Nanobody variants against the transcriptional regulator immR from Peptoniphilus

Target, immR (possibly one domain of the protein): MLSFGARLKNLRISSDMTQLDLSKKLNVSRATVGRYETEERFPDKETLIKLADIFNVSLDFLLGREYKNINISSITLNDSLDPYSVSTFIHEILLENLKKLNIETNIINDSSFLNNVITYGLQAGLKIYLLEKNQNM
Binder, starting nanobody: QVQLQESGGGLVQAGGSLRLSCAASGISIKNNIVAWYRQTPGKQRERIAIIFLDGDTDYVDSVKGRFTISRDDAKNTMYLQMNSLIPEDTAVYYCNLRKMIGDTALVFWGRGTQVTVSS

The two are predicted to dock like this:
Amino acid sequence: MLSFGARLKNLRISSDMTQLDLSKKLNVSRATVGRYETEERFPDKETLIKLADIFNVSLDFLLGREYKNINISSITLNDSLDPYSVSTFIHEILLENLKKLNIETNIINDSSFLNNVITYGLQAGLKIYLLEKNQNM
Amino acid sequence: QVQLQESGGGLVQAGGSLRLSCAASGISIKNNIVAWYRQTPGKQRERIAIIFLDGDTDYVDSVKGRFTISRDDAKNTMYLQMNSLIPEDTAVYYCNLRKMIGDTALVFWGRGTQVTVSS
Repeated sequence: MLSFGARLKNLRISSDMTQLDLSKKLNVSRATVGRYETEERFPDKETLIKLADIFNVSLDFLLGREYKNINISSITLNDSLDPYSVSTFIHEILLENLKKLNIETNIINDSSFLNNVITYGLQAGLKIYLLEKNQNM
Repeated sequence: QVQLQESGGGLVQAGGSLRLSCAASGISIKNNIVAWYRQTPGKQRERIAIIFLDGDTDYVDSVKGRFTISRDDAKNTMYLQMNSLIPEDTAVYYCNLRKMIGDTALVFWGRGTQVTVSS
């Protein structure tokens, strides 16, 4: 799980912002942004709301409340692995994650886009699982 | 698939103007970060203009007041208006699109268009 500071840094870098760029948007010093990212200082409520708006993310996402993880416990496979049950399960997981990441589901109506997301997500998930298995051995 | 196609580059005399366009296909520019970069031979690609997610714009000092980034979401096209051009603006210009997914981004680049400013 990423820390608040690491998550803030990822948002900033992914948005192509310098610490100076972000400090100007927050009306704070560049050094203060640095301290948020190292967690030597934590932003107040007003600044947290500004950060969520600047990056267009929820406060839960910004604060790292387990909102990114797929909630598989609320979506259950039937007692068989037939193709229809698996397809329905994957579709439900995709829709739930699009909602949790604040991605509008109706904008992503392209079947080619969905197939790519499923393929890359499965590949990434398998790679992470295999790496963790190797490290835990 | 996603493509960004620049147009409007070419040769212009110092003091002149050009308008670069970048048409996107396979992805909407709406609600995404759009930017223009440029690169001269032997140098790193430099971001010169950006529209952030909140709609705020920023420019590198060397182009402030001369260049203007804009977007037309209905035409799925971003623009760079380049005024008062100087020979130092000679470069390959690239459009850039960033789609945020959580705390990461999918980043797309145009193929680039040459701008040459003669003295």

The target is an HTH-type transcriptional regulator, a class that typically binds DNA through a helix-turn-helix domain. The nanobody sits on a surface built mostly from helices, with target residues N10, L11, S14 and S15 on one stretch, D16 and M17 in the loop that follows, then D21 and K25, and finally D53 to F55, N56 and F61. The site mixes greasy patches (L11, M17, F55, F61) with charges of both signs (D16, D21, K25).

In the starting design, CDR3 supplies R98, which forms a salt bridge with D16, and D103, which lies among N10, L11 and F61. CDR2 supplies F52, against M17 and K25, L53, against F55, and the acidic pair D54 and D56, both paired with K25. I33 of CDR1 rests on S15, and framework R47 forms salt bridges with D16 and D21. Residues are numbered sequentially along each chain.

All of this is computed, not measured: the poses are models, and each change in binding reflects how a structure prediction model scores that variant's interface.

1. The first variant is R98S, in CDR3, and its predicted affinity falls by a large margin. In the starting design, the R98 side chain forms a salt bridge with target D16 and hydrogen-bonds to the backbone of S14. Serine is short and uncharged, so it cannot replace the salt bridge, which probably explains much of the loss. The model finds no reliable placement for S98, so its new contacts cannot be read. R98 stays.

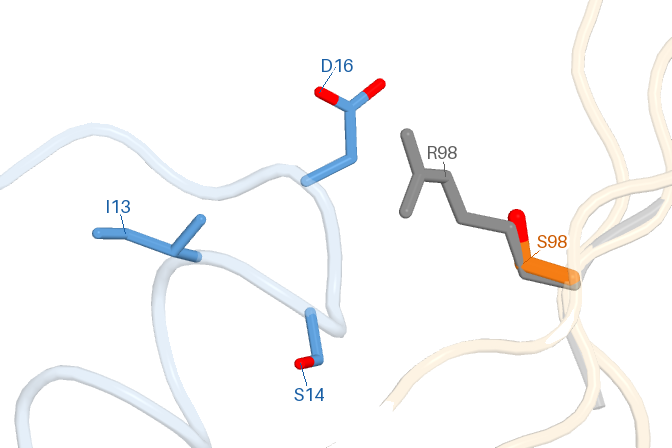
R98S in close-up, laid onto the earlier design's pose, with the old side chain gray, the new one orange and target residues I13, S14 and D16 blue. Dashes in these pictures mark polar contacts in a single prediction; the text follows the consensus of the predictions, so the two can differ.

2. D103L, also in CDR3, raises predicted affinity. D103 hydrogen-bonds to target N10 and sits against N10, L11 and F61. L103 gives up that hydrogen bond and lies against R7, L11 and F61, while its backbone keeps the hydrogen bond to S14. A likely reason is that a nonpolar side chain suits L11 and F61 better than a charged one. Neighboring M100 also gains contact with L11. The best design so far now carries L103.

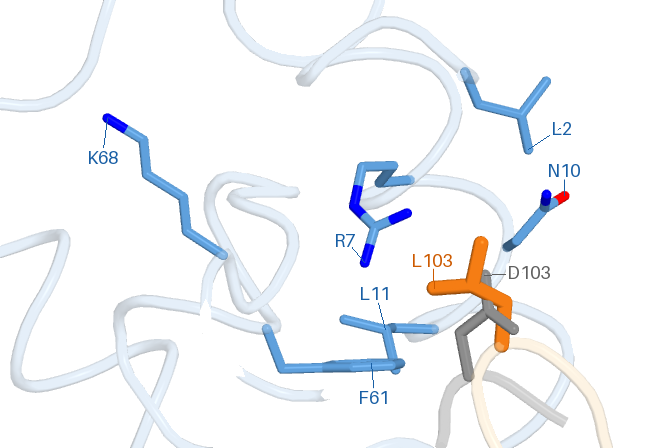
D103L in close-up, with target residues L2, R7, N10, L11, F61 and K68.

3. With I33L, a substitution in CDR1, computed binding goes down. Isoleucine and leucine are equally greasy and nearly the same size, and both rest on target S15. The binder settles slightly differently, but the listed contacts do not explain the drop. I33 is kept.

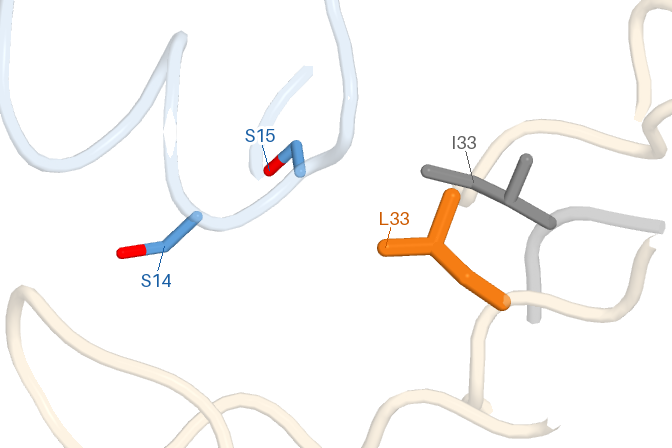
I33L in close-up, with target residues S14 and S15.

4. I50A+F52L+R98I changes two CDR2 positions and one in CDR3, and the predicted effect is strongly negative. I50 has only marginal contact with S15 and D16, F52 covers M17 and K25, and R98 holds D16. None of the three new side chains is placed reliably. Losing the positive charge opposite D16 is a probable contributor, since R98S alone was also costly, but the shares of the other two cannot be separated. The best design so far is unchanged.

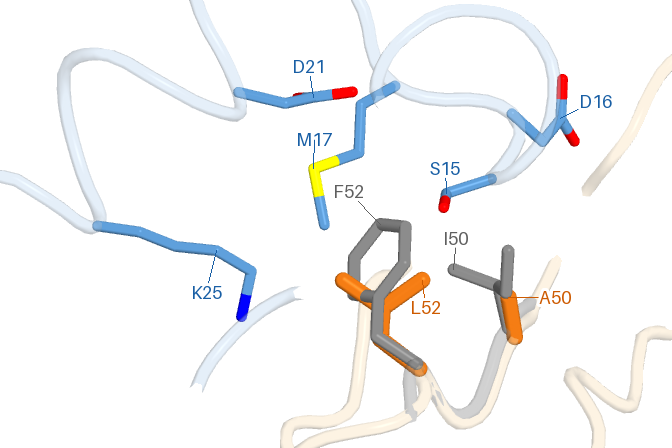
I50A and F52L in close-up, laid onto the earlier design's pose, with target residues S15, D16, M17, D21 and K25.

5. K99W, in CDR3, leaves predicted affinity essentially where it was. K99 has no steady contact with the target, whereas W99 reaches Y120. Other binder residues gain contacts in the same region, V2 with Y120, I101 with A124 and T104 with I128, while M100 loses L11. The added contacts bring no predicted benefit, perhaps because the shifted pose gives something up elsewhere. K99 remains.

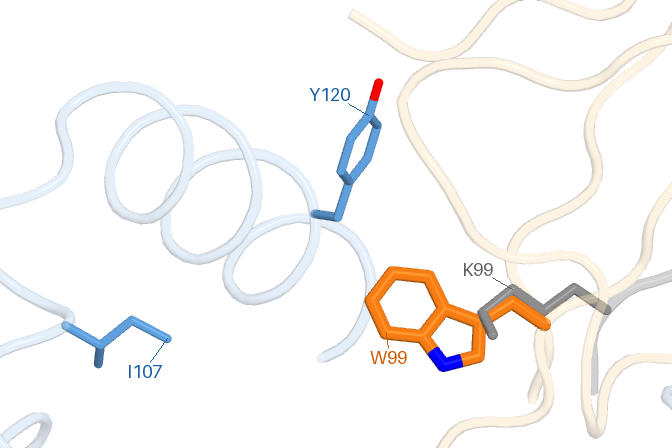
K99W in close-up, with target residues I107 and Y120.

6. For L103M, predicted affinity is lower. L103 touches R7, L11 and F61; M103 touches all of these plus L2 and N10, and the backbone hydrogen bond to S14 survives. The longer side chain therefore has more neighbors but a poorer prediction. M100 loses its contact with L11, which may be part of the cost, though the contacts do not settle the matter. L103 is retained.

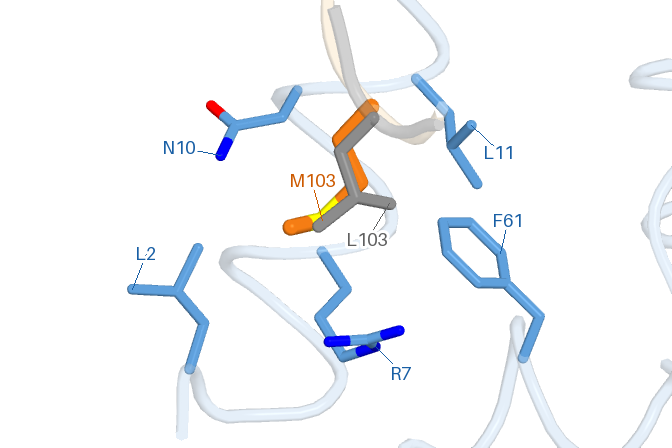
L103M in close-up, with the old binder laid onto the new pose and target residues L2, R7, N10, L11 and F61.

7. F52I, in CDR2, brings a large drop in computed binding. F52 lies across target M17 and K25, while I52 keeps K25 and loses M17. Isoleucine is smaller and lacks the flat aromatic ring, so it probably covers this patch less well. F52 stays in place.

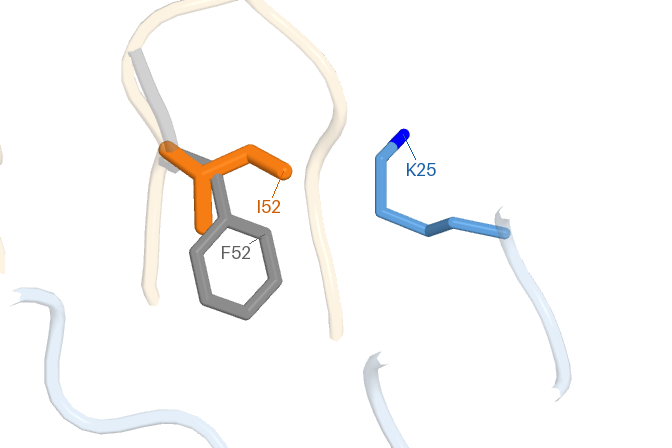
F52I in close-up, with the old binder laid onto the new pose and target residue K25.

8. L53I+D54H+D56P rewrites three CDR2 positions at once, and predicted affinity falls steeply. L53 rests on F55, and D54 and D56 both form salt bridges with K25. Afterwards I53 has moved to N56, H54 contacts N56 and hydrogen-bonds to the backbone of target D53, and P56 only grazes K25. The loss of both negative charges facing K25 is a plausible cause, but the three substitutions cannot be told apart. None is kept.

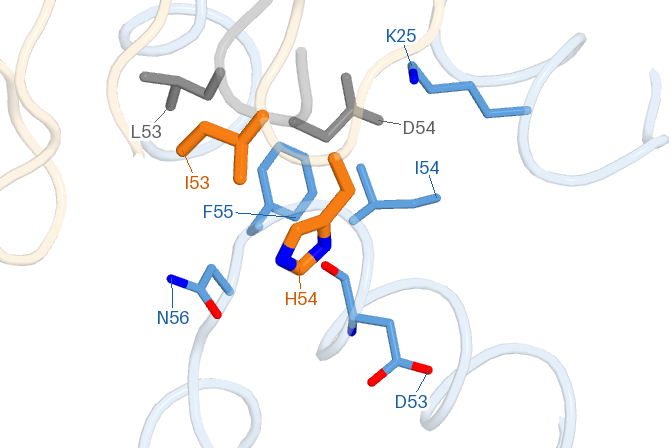
L53I and D54H in close-up, with target residues K25, D53, I54, F55 and N56.

9. D56E, a single substitution in CDR2, produces no real change in predicted affinity. The salt bridge between D56 and target K25 is no longer seen, and E56 makes only slight contact with that lysine. Glutamate has the same charge on a longer side chain, so a negative charge near K25 may be enough here, with D54 still present alongside. The best design so far keeps D56.

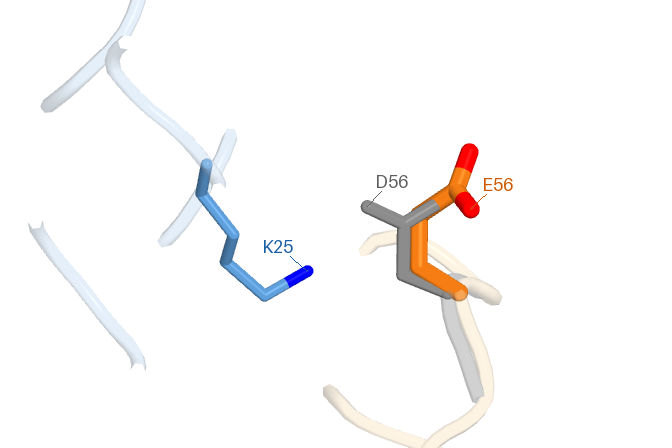
D56E in close-up, with the old binder laid onto the new pose and target residue K25.

10. F52W makes the predicted effect positive. F52 covers M17 and K25; W52 covers both and extends to D16 and D21. Framework R47 loses some of its contact with D16 as the pose adjusts. The larger aromatic surface probably accounts for the gain, in keeping with the loss seen for the smaller isoleucine. W52 joins L103 in the best design so far.

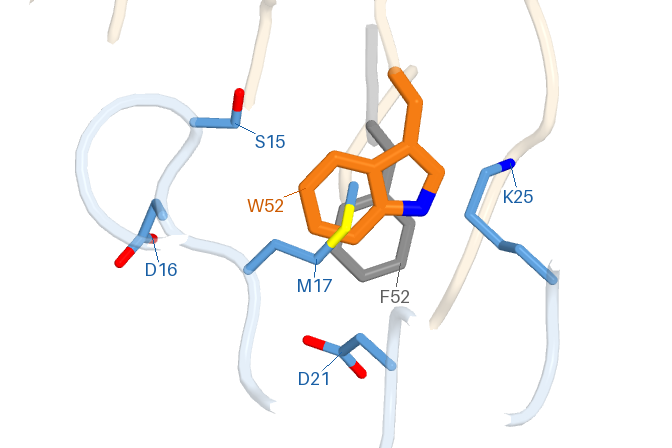
F52W in close-up, with target residues S15, D16, M17, D21 and K25.

11. The next variant, R98Y+L103N+F108M, lies wholly in CDR3, and its predicted affinity collapses. R98 holds D16 and the S14 backbone, L103 sits among R7, N10, L11 and F61, and F108 has no steady target contact. The model gives no dependable position for any of the replacements. Tyrosine cannot supply the positive charge that R98 offers D16, a likely part of the loss, but the blame cannot be divided. All three original residues stay.

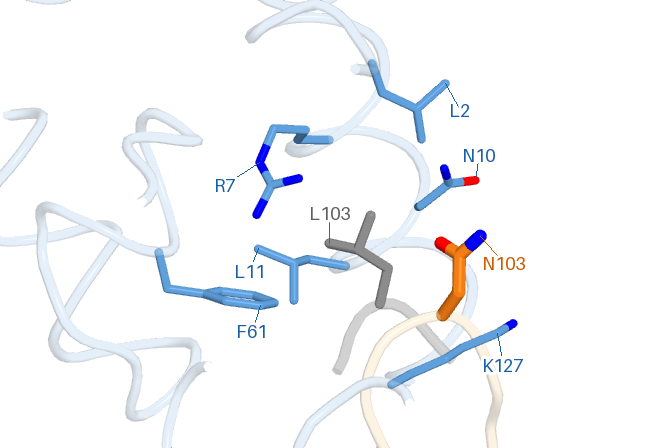
L103N in close-up, laid onto the earlier design's pose, with target residues L2, R7, N10, L11, F61 and K127.

12. L103H lowers computed binding. H103 keeps every listed contact of L103, with R7, N10, L11 and F61, as well as the backbone hydrogen bond to S14. The contact list therefore gives no explanation; one possibility is that the more polar histidine is less at home beside L11 and F61. L103 is kept.

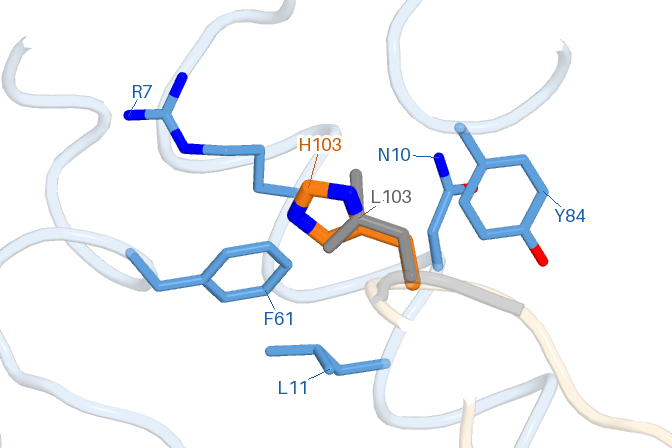
L103H in close-up, with the old binder laid onto the new pose and target residues R7, N10, L11, F61 and Y84.

13. K30S+I33L+T104A combines two CDR1 substitutions with one in CDR3, and predicted affinity rises. Position 30 has no steady target contact before or after, position 33 rests on S15 either way, and position 104 stays at the fringe of S14. The contacts do not explain the gain. I33L scored lower when tried alone, but in a design that still had F52, so its part here is unclear. All three substitutions enter the best design so far.

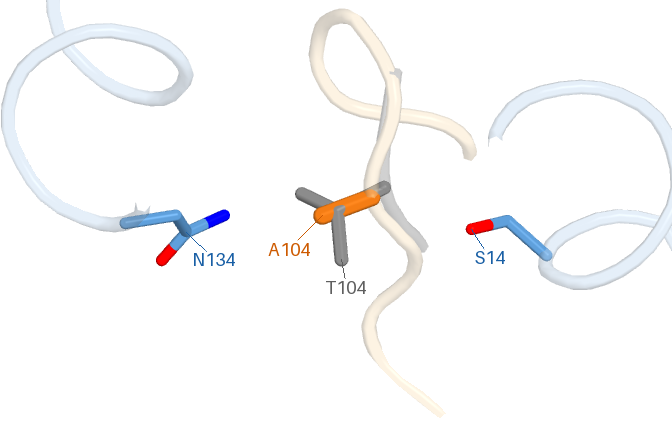
T104A in close-up, with target residues S14 and N134.

14. L53A+L103G+A104D sends predicted affinity down by a large margin. L53 touches F55 and N56, and A53 keeps only F55. G103 retains the backbone hydrogen bond to S14 but has no side chain to fill the space by R7, N10, L11 and F61, and M100 loses L11 too. Less greasy surface is the likely theme, though the separate contributions are unknown. The best design so far stands.

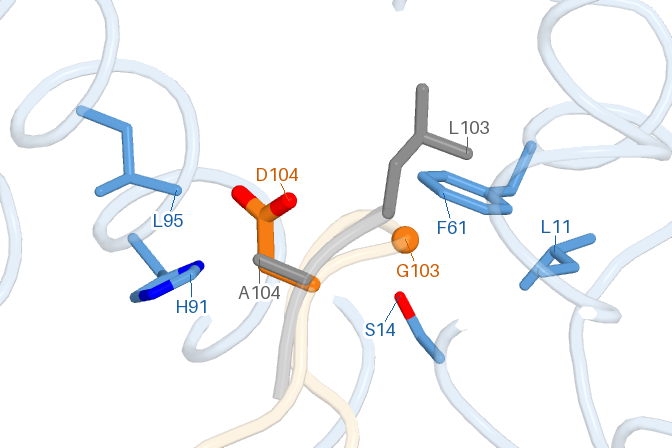
L103G and A104D in close-up, with the old binder laid onto the new pose and target residues L11, S14, F61, H91 and L95.

15. W52N+G102Q+A104Y is also predicted to bind far more weakly. W52 spans D16, M17, D21 and K25, whereas N52 has only faint contact with M17 and K25. Q102 gains F61 and Y104 gains N10, but R47 loses its salt bridge with D21, L53 loses N56, and K25 pairs with D58 instead of D54. Swapping a large aromatic for a small polar side chain probably matters, although the three effects are not isolated. None is carried forward.

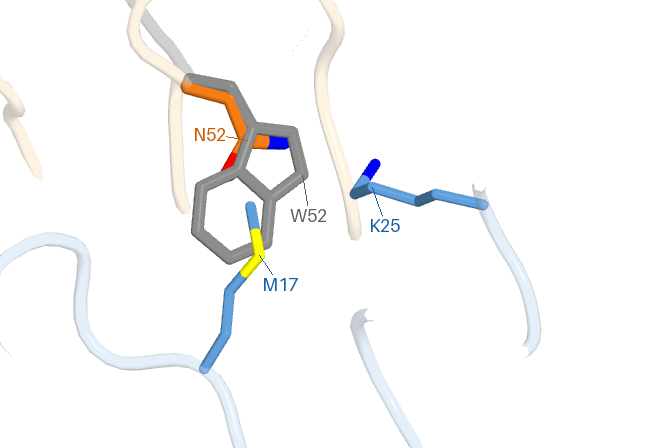
W52N in close-up, with the old binder laid onto the new pose and target residues M17 and K25.

The best design overall is the starting nanobody with K30S, I33L, F52W, D103L and T104A, and its predicted affinity is much higher than the starting design's.

Final design: QVQLQESGGGLVQAGGSLRLSCAASGISISNNLVAWYRQTPGKQRERIAIIWLDGDTDYVDSVKGRFTISRDDAKNTMYLQMNSLIPEDTAVYYCNLRKMIGLAALVFWGRGTQVTVSS

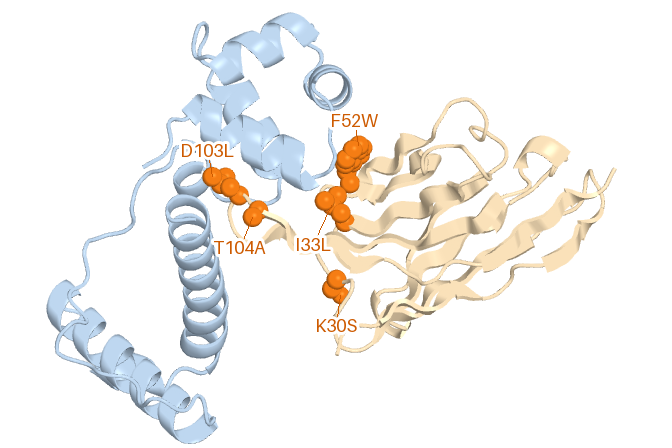
The whole final complex, with the target pale blue, the binder pale orange and the side chains that differ from the start shown as orange spheres.

What this target wants from a binder, as far as the predictions go, is a few well-matched side chains. At position 98 they favor arginine, whose positive charge faces D16; serine alone was costly, and both variants that replaced it along with other residues also fell far. At position 52 they favor a large aromatic, tryptophan over phenylalanine, to cover M17 and K25; isoleucine did poorly, as did the combinations containing leucine or asparagine. At position 103 leucine is preferred beside L11 and F61, over aspartate, methionine and histidine, so neither greasiness nor the number of contacts is sufficient by itself.

Facing K25, the predictions are compatible with acidic residues at 54 and 56. Glutamate serves as well as aspartate at 56, while position 54 was never tested alone. L53, against F55 and N56, looks worth keeping, but it too was changed only in combinations. Position 33 remains open, since leucine scored lower alone and higher in company. Position 99 tolerates tryptophan without gaining from it. The main things to avoid are removing the positive charge at 98, shrinking the side chain at 52, and assuming that extra contacts mean stronger predicted binding.